# Fitting an antibody to a helix and a loop

The surface this antibody covers has two main parts: a helix that mixes charged and hydrophobic side chains, and a nearby loop with acidic residues between prolines. Both belong to a thioredoxin family protein from Bacteroidota, and the sequence shown may be just one domain of it.

Target sequence: MNWLELNSESELSEIEKISFAHPVVVFKHSTRCPVSVFAKKTFEREWKMPQDEFPVYLLDLLSFRSVSNAVAEKFNVIHQSPQLIVLQNGKVIYAESHEAISANDAAKAASATVS

Starting antibody Fv: VH: QVQLTESGPGLVAPSQSLSITCTVSGFSLAEYATHWVRQPPGKGLEWLVVILYDEKTRYNSALKSRLSISKDNSKSQVFLKMNSLQTDDTAMYYCARLFINSYWGQGTTLTVSS VL: DIELTQSPATLSVTPGDSVSLSCRASQSVYYGLHWYQQKSHESPRLLIKYASTRASGIPSRFSGSGSGTDFTLSINSVETEDFGMYFCQQGMGRIRTFGGGTKLEIK

In silico complex, binder last:
Amino acid sequence: MNWLELNSESELSEIEKISFAHPVVVFKHSTRCPVSVFAKKTFEREWKMPQDEFPVYLLDLLSFRSVSNAVAEKFNVIHQSPQLIVLQNGKVIYAESHEAISANDAAKAASATVS
Amino acid sequence: QVQLTESGPGLVAPSQSLSITCTVSGFSLAEYATHWVRQPPGKGLEWLVVILYDEKTRYNSALKSRLSISKDNSKSQVFLKMNSLQTDDTAMYYCARLFINSYWGQGTTLTVSS
Amino acid sequence: DIELTQSPATLSVTPGDSVSLSCRASQSVYYGLHWYQQKSHESPRLLIKYASTRASGIPSRFSGSGSGTDFTLSINSVETEDFGMYFCQQGMGRIRTFGGGTKLEIK
Repeated sequence: MNWLELNSESELSEIEKISFAHPVVVFKHSTRCPVSVFAKKTFEREWKMPQDEFPVYLLDLLSFRSVSNAVAEKFNVIHQSPQLIVLQNGKVIYAESHEAISANDAAKAASATVS
Repeated sequence: QVQLTESGPGLVAPSQSLSITCTVSGFSLAEYATHWVRQPPGKGLEWLVVILYDEKTRYNSALKSRLSISKDNSKSQVFLKMNSLQTDDTAMYYCARLFINSYWGQGTTLTVSS
Repeated sequence: DIELTQSPATLSVTPGDSVSLSCRASQSVYYGLHWYQQKSHESPRLLIKYASTRASGIPSRFSGSGSGTDFTLSINSVETEDFGMYFCQQGMGRIRTFGGGTKLEIK
């Protein structure tokens, strides 16, 4: 799994623009939370989509709280931790949190809009 | 660090075939597509072909009948072949990763001359 | 197939001038338009990605704008190292398309 890093608010503007060409996945993750660590490992194991069609970004919530707040504000999504968001055309097409995070469902949502 | 390096024959006679190898490091061919692009002397960039992570391919339609591409993920190598070379195939040949950021090899010069 | 038309073919300028380079796509590429610089005997260097985002290490005098079919690369106060070729490139889907290029040369 080759995560792209989401570490600044300026990268959110780039991600929005990328989402007009590719569905973009953002995973909000807390490195100290066992639920978040388990969710990330489960996602990594189950995610089968190629990077060059479906870029995946990791947002470290402990290090980049302001970026996490900006994601919630910019894309109008209530913050959760852990949380998986899929963006297309600047809009959220999938958002789930905690144990409801499903790599298969996220991939299905992303693939439906590509085809 | 992402790196791509081309190697090829340099000089080839007309009507013969080209074989060029791209060796990559810093990323997996199982996760990223690889593109070939050529540039004739003093001219622009011409996209040739892509091989995807799953080995599916897309070709420049004008050159499709003469091109083939393959790869070996375990060797981190991509192979370009072009048949029926003519003098106007003389160009610099690049392999590149062209997704979000771009990474280009240094290129290898092919001269088609008798 | 998507075609990219760059204009002008050549720009002759004095260092310190500000310039704009145009790229038009035959159909919408949304924000999926990128700009490259290529100096003599070098590989293309990514300048601007996704219409307006500067690539890492690119000076702030380079900027990009546009969406859809009409895109502009601007160079504010051209420096001597900026002379060379400039290409636009689109990457919608799995193929790539390059424009014909604009040569930026010293007057």

Every structure and outcome here is computed, and none has been confirmed by experiment. Residues marked H: or L: belong to the antibody's heavy or light chain, while unprefixed residues belong to the target. Numbering runs sequentially along each chain and follows no antibody scheme.

In the starting model, the light chain lies along the helix at Glu14, Lys17, Ile18, Phe20 and Ala21. The heavy chain mostly meets the loop, around Pro50, Gln51, Asp52 and Pro55. Each mutant is built on the best design so far, called the reference, and compared with it.

## 1. L:G32V

Is L:G32V a favourable change for binding the target?

Result: Yes, it is predicted to be favourable.

L:Gly32, in CDR-L1, has no side chain and makes no steady contact with the target. Valine packs against Phe20 and Ala21 on the helix, while L:Met92 gives up its own contact with Ala21. A compact, branched hydrophobic group probably fills space that glycine leaves open beside these nonpolar residues. This mutant becomes the reference.

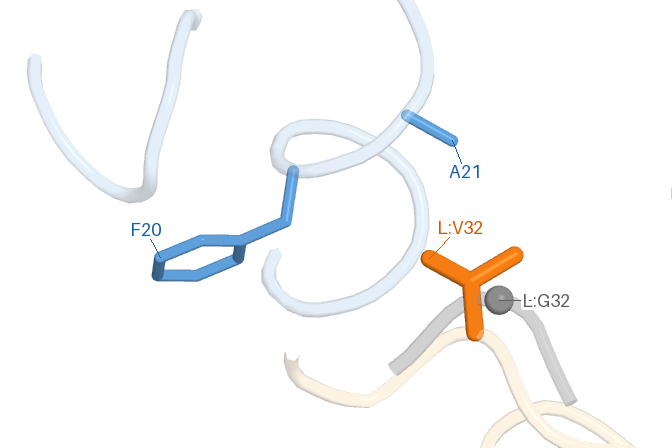
L:G32V beside Phe20 and Ala21, with the old residue in gray, the new side chain in orange and the target's residues in blue. These views use one predicted model apiece and draw its polar contacts as dashes; the text counts only contacts that most of the models share.

## 2. H:F99L

What should H:F99L do to target engagement?

Result: Engagement is predicted to weaken.

H:Phe99, in CDR-H3, rests against His22, Gln51, Asp52 and Pro55. Leucine keeps touching His22, Gln51 and Asp52 but no longer reaches Pro55. It seems to give up some of the ring's packing while offering nothing new to its polar neighbours. The reference keeps phenylalanine.

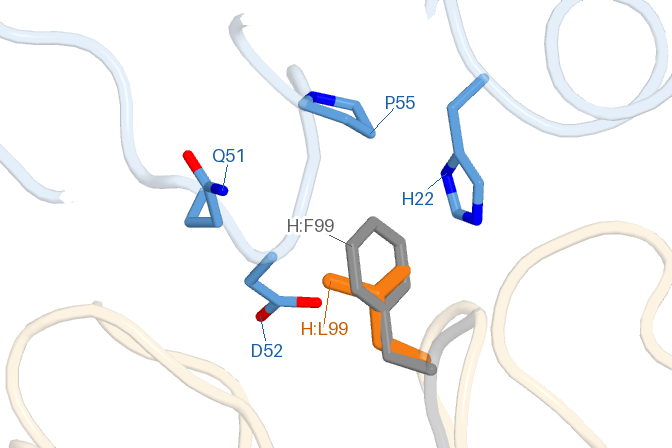
H:F99L among the target's His22, Gln51, Asp52 and Pro55.

## 3. H:Y53W

Does H:Y53W help or hurt?

Result: Neither, according to the prediction.

In the reference, H:Tyr53 of CDR-H2 packs against Pro50 and Glu53. Tryptophan holds on to Pro50 and forms a hydrogen bond with Glu53. Elsewhere, H:Ile100 loses its contact with Pro55, and L:Lys49 stops packing against Glu14. Either aromatic ring appears to suit the proline, and the new bond may simply offset the losses. Tyrosine stays.

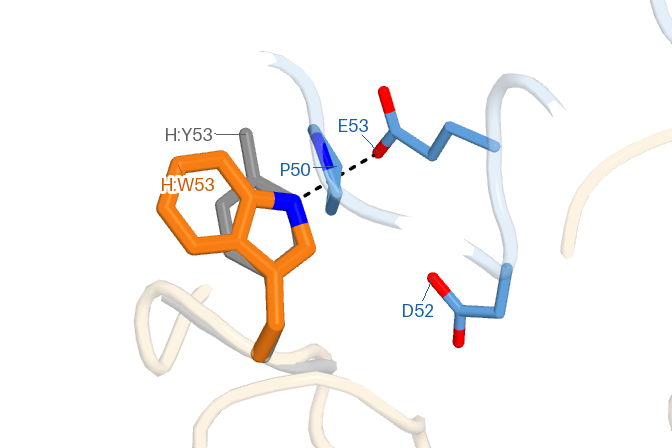
H:Y53W with the target's Pro50, Asp52 and Glu53.

## 4. H:E31L

Would H:E31L be preferred over the reference for engaging the target?

Result: No; neither is expected to bind better than the other.

In the reference, H:Glu31 of CDR-H1 makes backbone-to-backbone hydrogen bonds with Gln51 and Asp52. Leucine keeps the bond to Asp52 and packs against Gln51 instead, while H:Tyr53 loses touch with Glu53. Because this position works through its main chain, it can plausibly accept quite different side chains. The mutation is not kept.

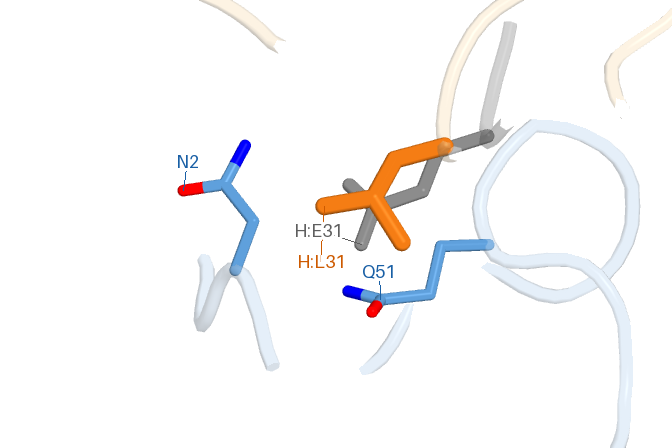
H:E31L near the target's Asn2 and Gln51.

## 5. H:F99S

How does H:F99S affect the thermodynamic favourability of binding?

Result: It is predicted to go up.

The phenylalanine's packing against His22, Gln51, Asp52 and Pro55 disappears, as does the packing of L:Lys49 on Glu14. In exchange, the small serine forms a hydrogen bond with Asp52.

Leucine fares worse than phenylalanine here and serine fares better, so size alone cannot explain the order. One reading is that this largely polar site favours a hydroxyl, while a hydrophobic group pays its way only by packing extensively. The reference now carries L:G32V + H:F99S.

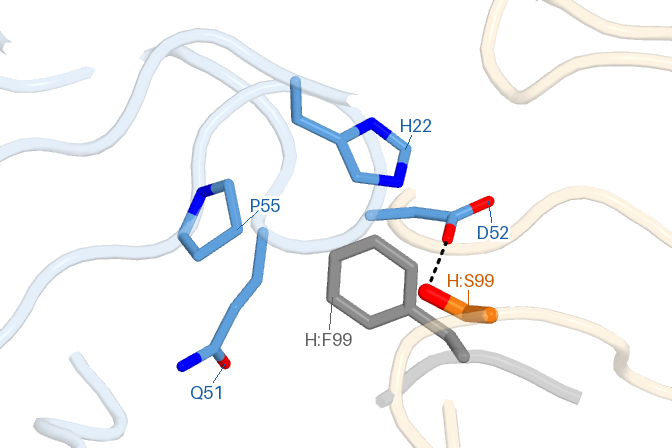
H:F99S among the target's His22, Gln51, Asp52 and Pro55.

## 6. H:Y53G

Is the H:Y53G mutant a stronger binder?

Result: No, it is predicted to be a far weaker one.

Glycine keeps none of the tyrosine's packing against Pro50 and Glu53. H:Glu31 also loses its backbone bond with Asp52, and new hydrogen bonds from H:Ser99 to His22 and the Asp52 backbone do not make up the difference. Since tryptophan is tolerated, the position seems to need a broad side chain against the proline. Glycine may also loosen CDR-H2. Tyrosine is retained.

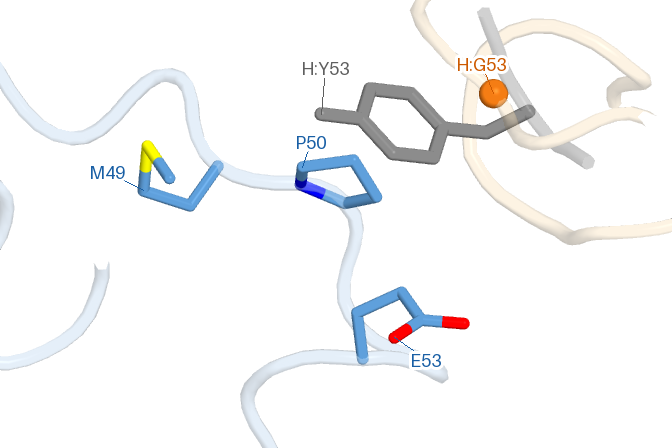
H:Y53G with the target's Met49, Pro50 and Glu53.

## 7. L:G93E

Does L:G93E count as a favourable change for binding?

Result: It comes out neutral in the model, neither favourable nor harmful.

Neither glycine nor glutamate makes steady contact with the target from this CDR-L3 position, so the added charge has no evident partner. The hydrogen bond between H:Ser99 and Asp52 drops out at no clear cost, a caution against crediting serine's advantage to that bond alone. The reference is unchanged.

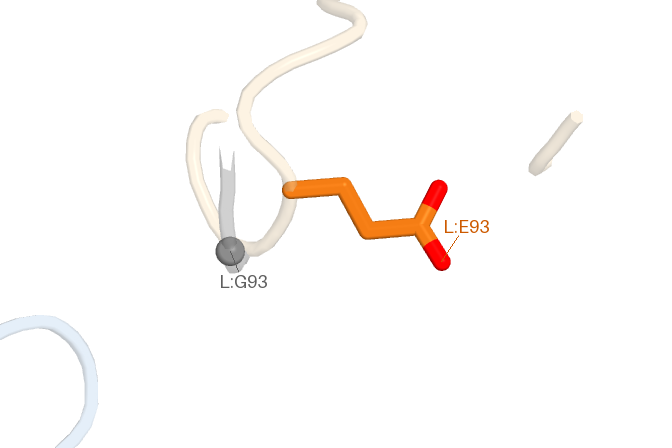
L:G93E, with no target residue close enough to be drawn.

## 8. L:Y31L

What is the consequence of L:Y31L for target engagement?

Result: Engagement is expected to be much weaker.

L:Tyr31, in CDR-L1, packs against both Lys17 and Phe20, whereas leucine touches only Lys17. L:Thr53 gains a hydrogen bond to Glu14, but the salt bridge from L:Lys49 to Glu14 is lost, along with the backbone bond between H:Glu31 and Asp52. An aromatic ring can lie against both a lysine's long chain and another ring, and losing that span may unsettle the wider interface. The mutation is dropped.

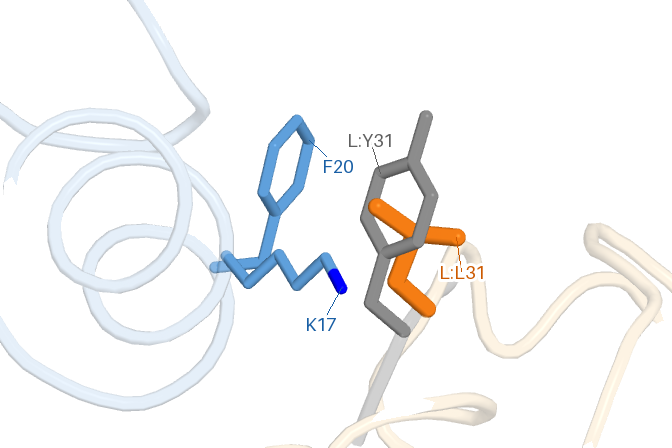
L:Y31L beside the target's Lys17 and Phe20.

## 9. L:S52D

Does L:S52D help binding or hurt it?

Result: The model suggests it does neither.

L:Ser52, in CDR-L2, forms a hydrogen bond with Lys17. Aspartate packs against the same lysine and makes a salt bridge with it. Opposite charges attract, but both must shed some water to pair, which may leave little advantage over the existing bond. Serine stays.

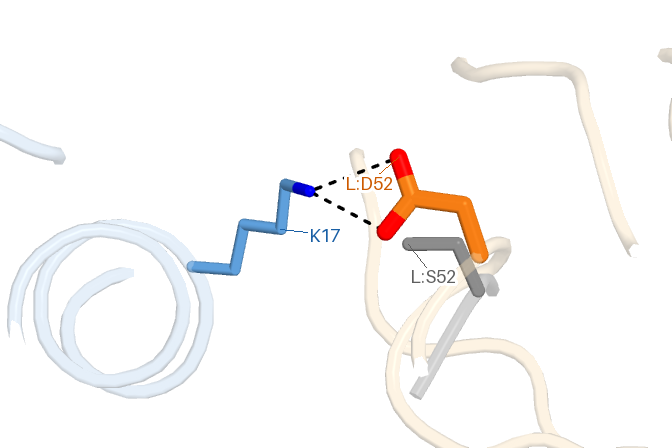
L:S52D beside the target's Lys17.

## 10. H:L98D

Would H:L98D be a better choice than the reference for engaging the target?

Result: No, the reference is predicted to bind far better.

H:Leu98, in CDR-H3, has no steady target contact. With aspartate there, the model cannot place the antibody on the target with confidence, so no new contacts can be described. The leucine may support the shape of CDR-H3, or a negative charge may be unwelcome near Asp52, but both ideas are conjecture. Leucine is kept.

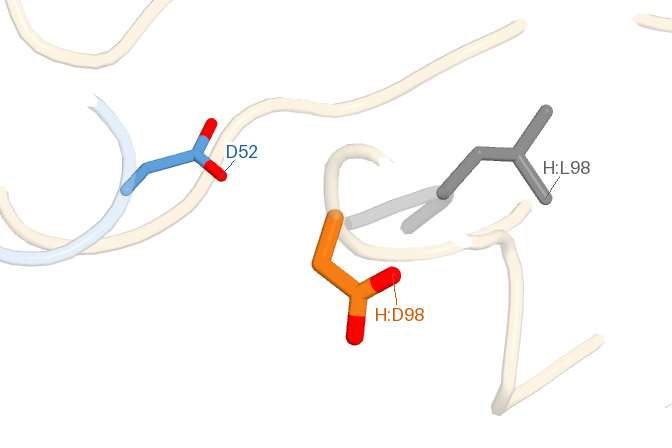
H:L98D near the target's Asp52, with the mutant laid onto the reference's pose.

## 11. H:D54L

What happens to the thermodynamic favourability of binding with H:D54L?

Result: It falls sharply in the prediction.

Neither aspartate nor leucine touches the target steadily from this CDR-H2 position. H:Ser99 gains a hydrogen bond to the Asp52 backbone, while H:Glu31 loses its own. These shifts do not readily explain so large an effect. Aspartate often stabilises turns, and here it might help position the neighbouring H:Tyr53. It remains in the reference.

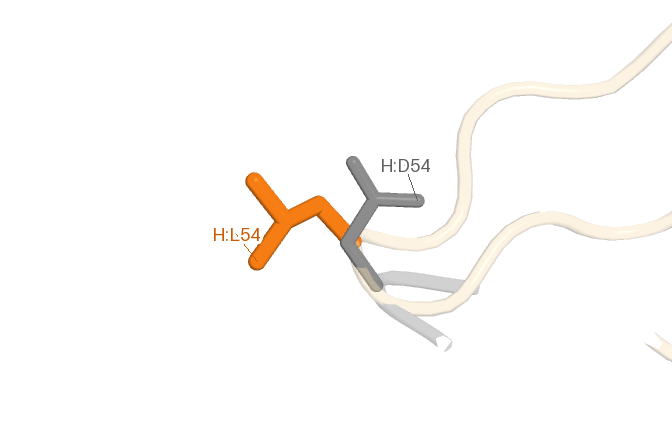
H:D54L, which has no target residue near enough to show.

## 12. L:T53I

Does L:T53I make a stronger binder?

Result: No, it is expected to bind about as well.

L:Thr53, in CDR-L2, only grazes Glu14. Isoleucine packs against that glutamate, but the salt bridge from the framework residue L:Lys49 to Glu14 disappears. Extra nonpolar contact and a lost charge pair may roughly cancel. Threonine stays.

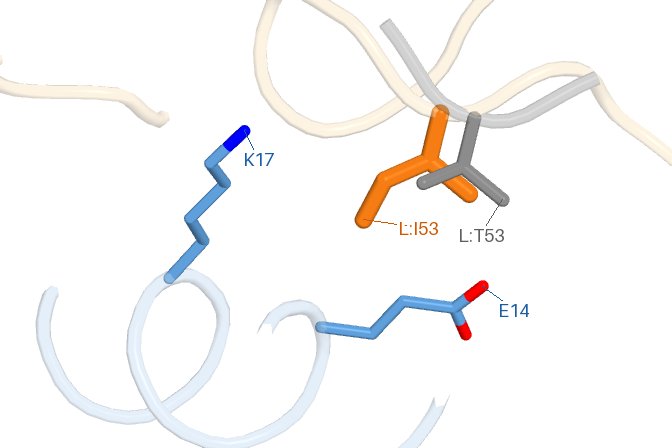
L:T53I with the target's Glu14 and Lys17.

## 13. L:Y31M

Is L:Y31M favourable for binding the target?

Result: No, it is predicted to be unfavourable.

Like leucine, methionine keeps the tyrosine's contact with Lys17 and misses Phe20. L:Thr53 now packs against Glu14 and hydrogen-bonds to it, while L:Lys49 loses its salt bridge there. The setback is smaller than with leucine, perhaps because the flexible methionine adapts better and the bond between H:Glu31 and Asp52 survives. Both results suggest that hydrophobicity alone cannot replace the ring, so tyrosine is retained.

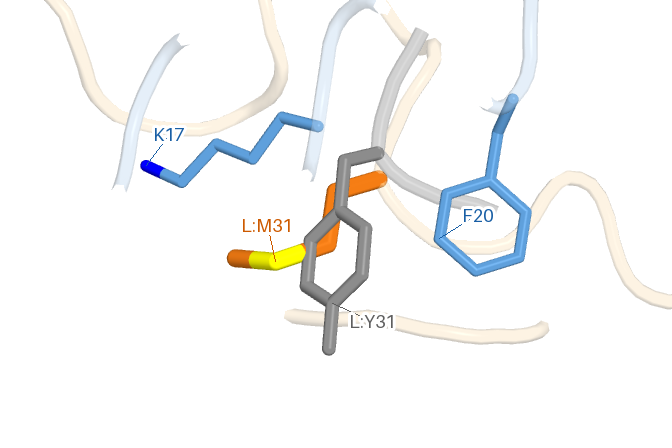
L:Y31M beside the target's Lys17 and Phe20.

## 14. H:A30T

How should target engagement respond to H:A30T?

Result: The prediction shows essentially no change.

H:Ala30, in CDR-H1, just brushes Pro50, and threonine does no more. Its added hydroxyl and methyl groups apparently find nothing to engage at this edge of the interface. The mutation is not carried forward.

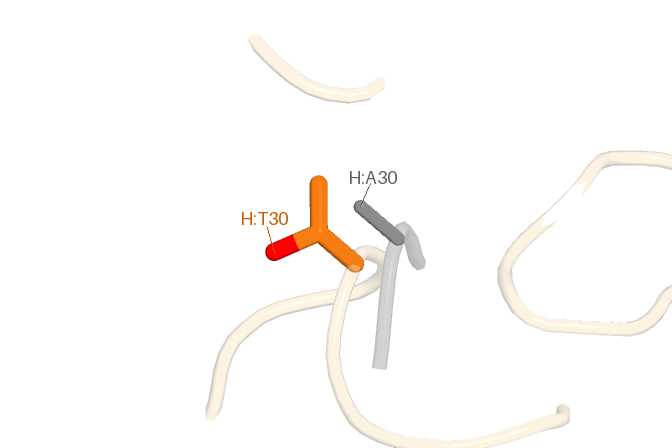
H:A30T, with no target residue within drawing range.

## 15. H:L52I

Is H:L52I a help or a hindrance?

Result: Neither, as modelled.

H:Leu52, in CDR-H2, makes only glancing contact with Glu53, and the same holds for isoleucine. Moving the branch point of a hydrophobic side chain probably matters little for so marginal a contact. Leucine stays.

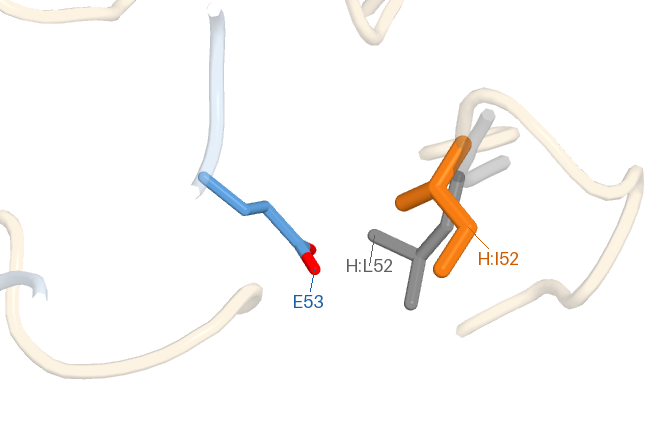
H:L52I near the target's Glu53.

## What this target wants from a binder

The best design overall is L:G32V + H:F99S. It is predicted to bind far better than the starting antibody, and its interface is modelled with confidence.

Final antibody Fv: VH: QVQLTESGPGLVAPSQSLSITCTVSGFSLAEYATHWVRQPPGKGLEWLVVILYDEKTRYNSALKSRLSISKDNSKSQVFLKMNSLQTDDTAMYYCARLSINSYWGQGTTLTVSS VL: DIELTQSPATLSVTPGDSVSLSCRASQSVYYVLHWYQQKSHESPRLLIKYASTRASGIPSRFSGSGSGTDFTLSINSVETEDFGMYFCQQGMGRIRTFGGGTKLEIK

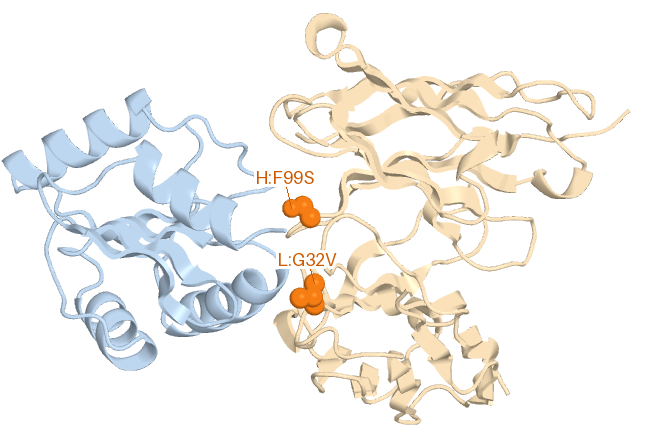
The whole final complex, with the target in pale blue, the antibody in pale orange and the side chains that differ from the start as orange spheres.

Along the helix, the predictions favour close hydrophobic packing: an aromatic ring at L:31 spanning Lys17 and Phe20, and a compact valine at L:32 against Phe20 and Ala21. L:Tyr30 on Phe20, L:Tyr50 on Lys17 and Ile18, and H:Ile100 on Ile18 and Pro55 complete this surface, though none is tested by mutation.

At the loop, they favour a large aromatic at H:53 against Pro50 and a small polar serine at H:99 beside Asp52. H:Tyr32 packs against Gln51 and Asp52, and the backbones of H:Glu31 and H:Ala33 hydrogen-bond to Asp52. The H:Glu31 bond goes missing in every far weaker mutant that has a reliable pose, so it looks worth preserving, although that does not prove cause.

Salt bridges from L:Lys49 to Glu14 and L:Arg94 to Glu53 flank the interface, but adding another at L:52 brings no predicted gain. The predictions argue against removing the rings at L:31 or H:53, and against leucine at H:99. They also favour leaving H:Leu98 and H:Asp54 alone: neither steadily touches the target, yet the replacement tried for each is computed to weaken binding greatly.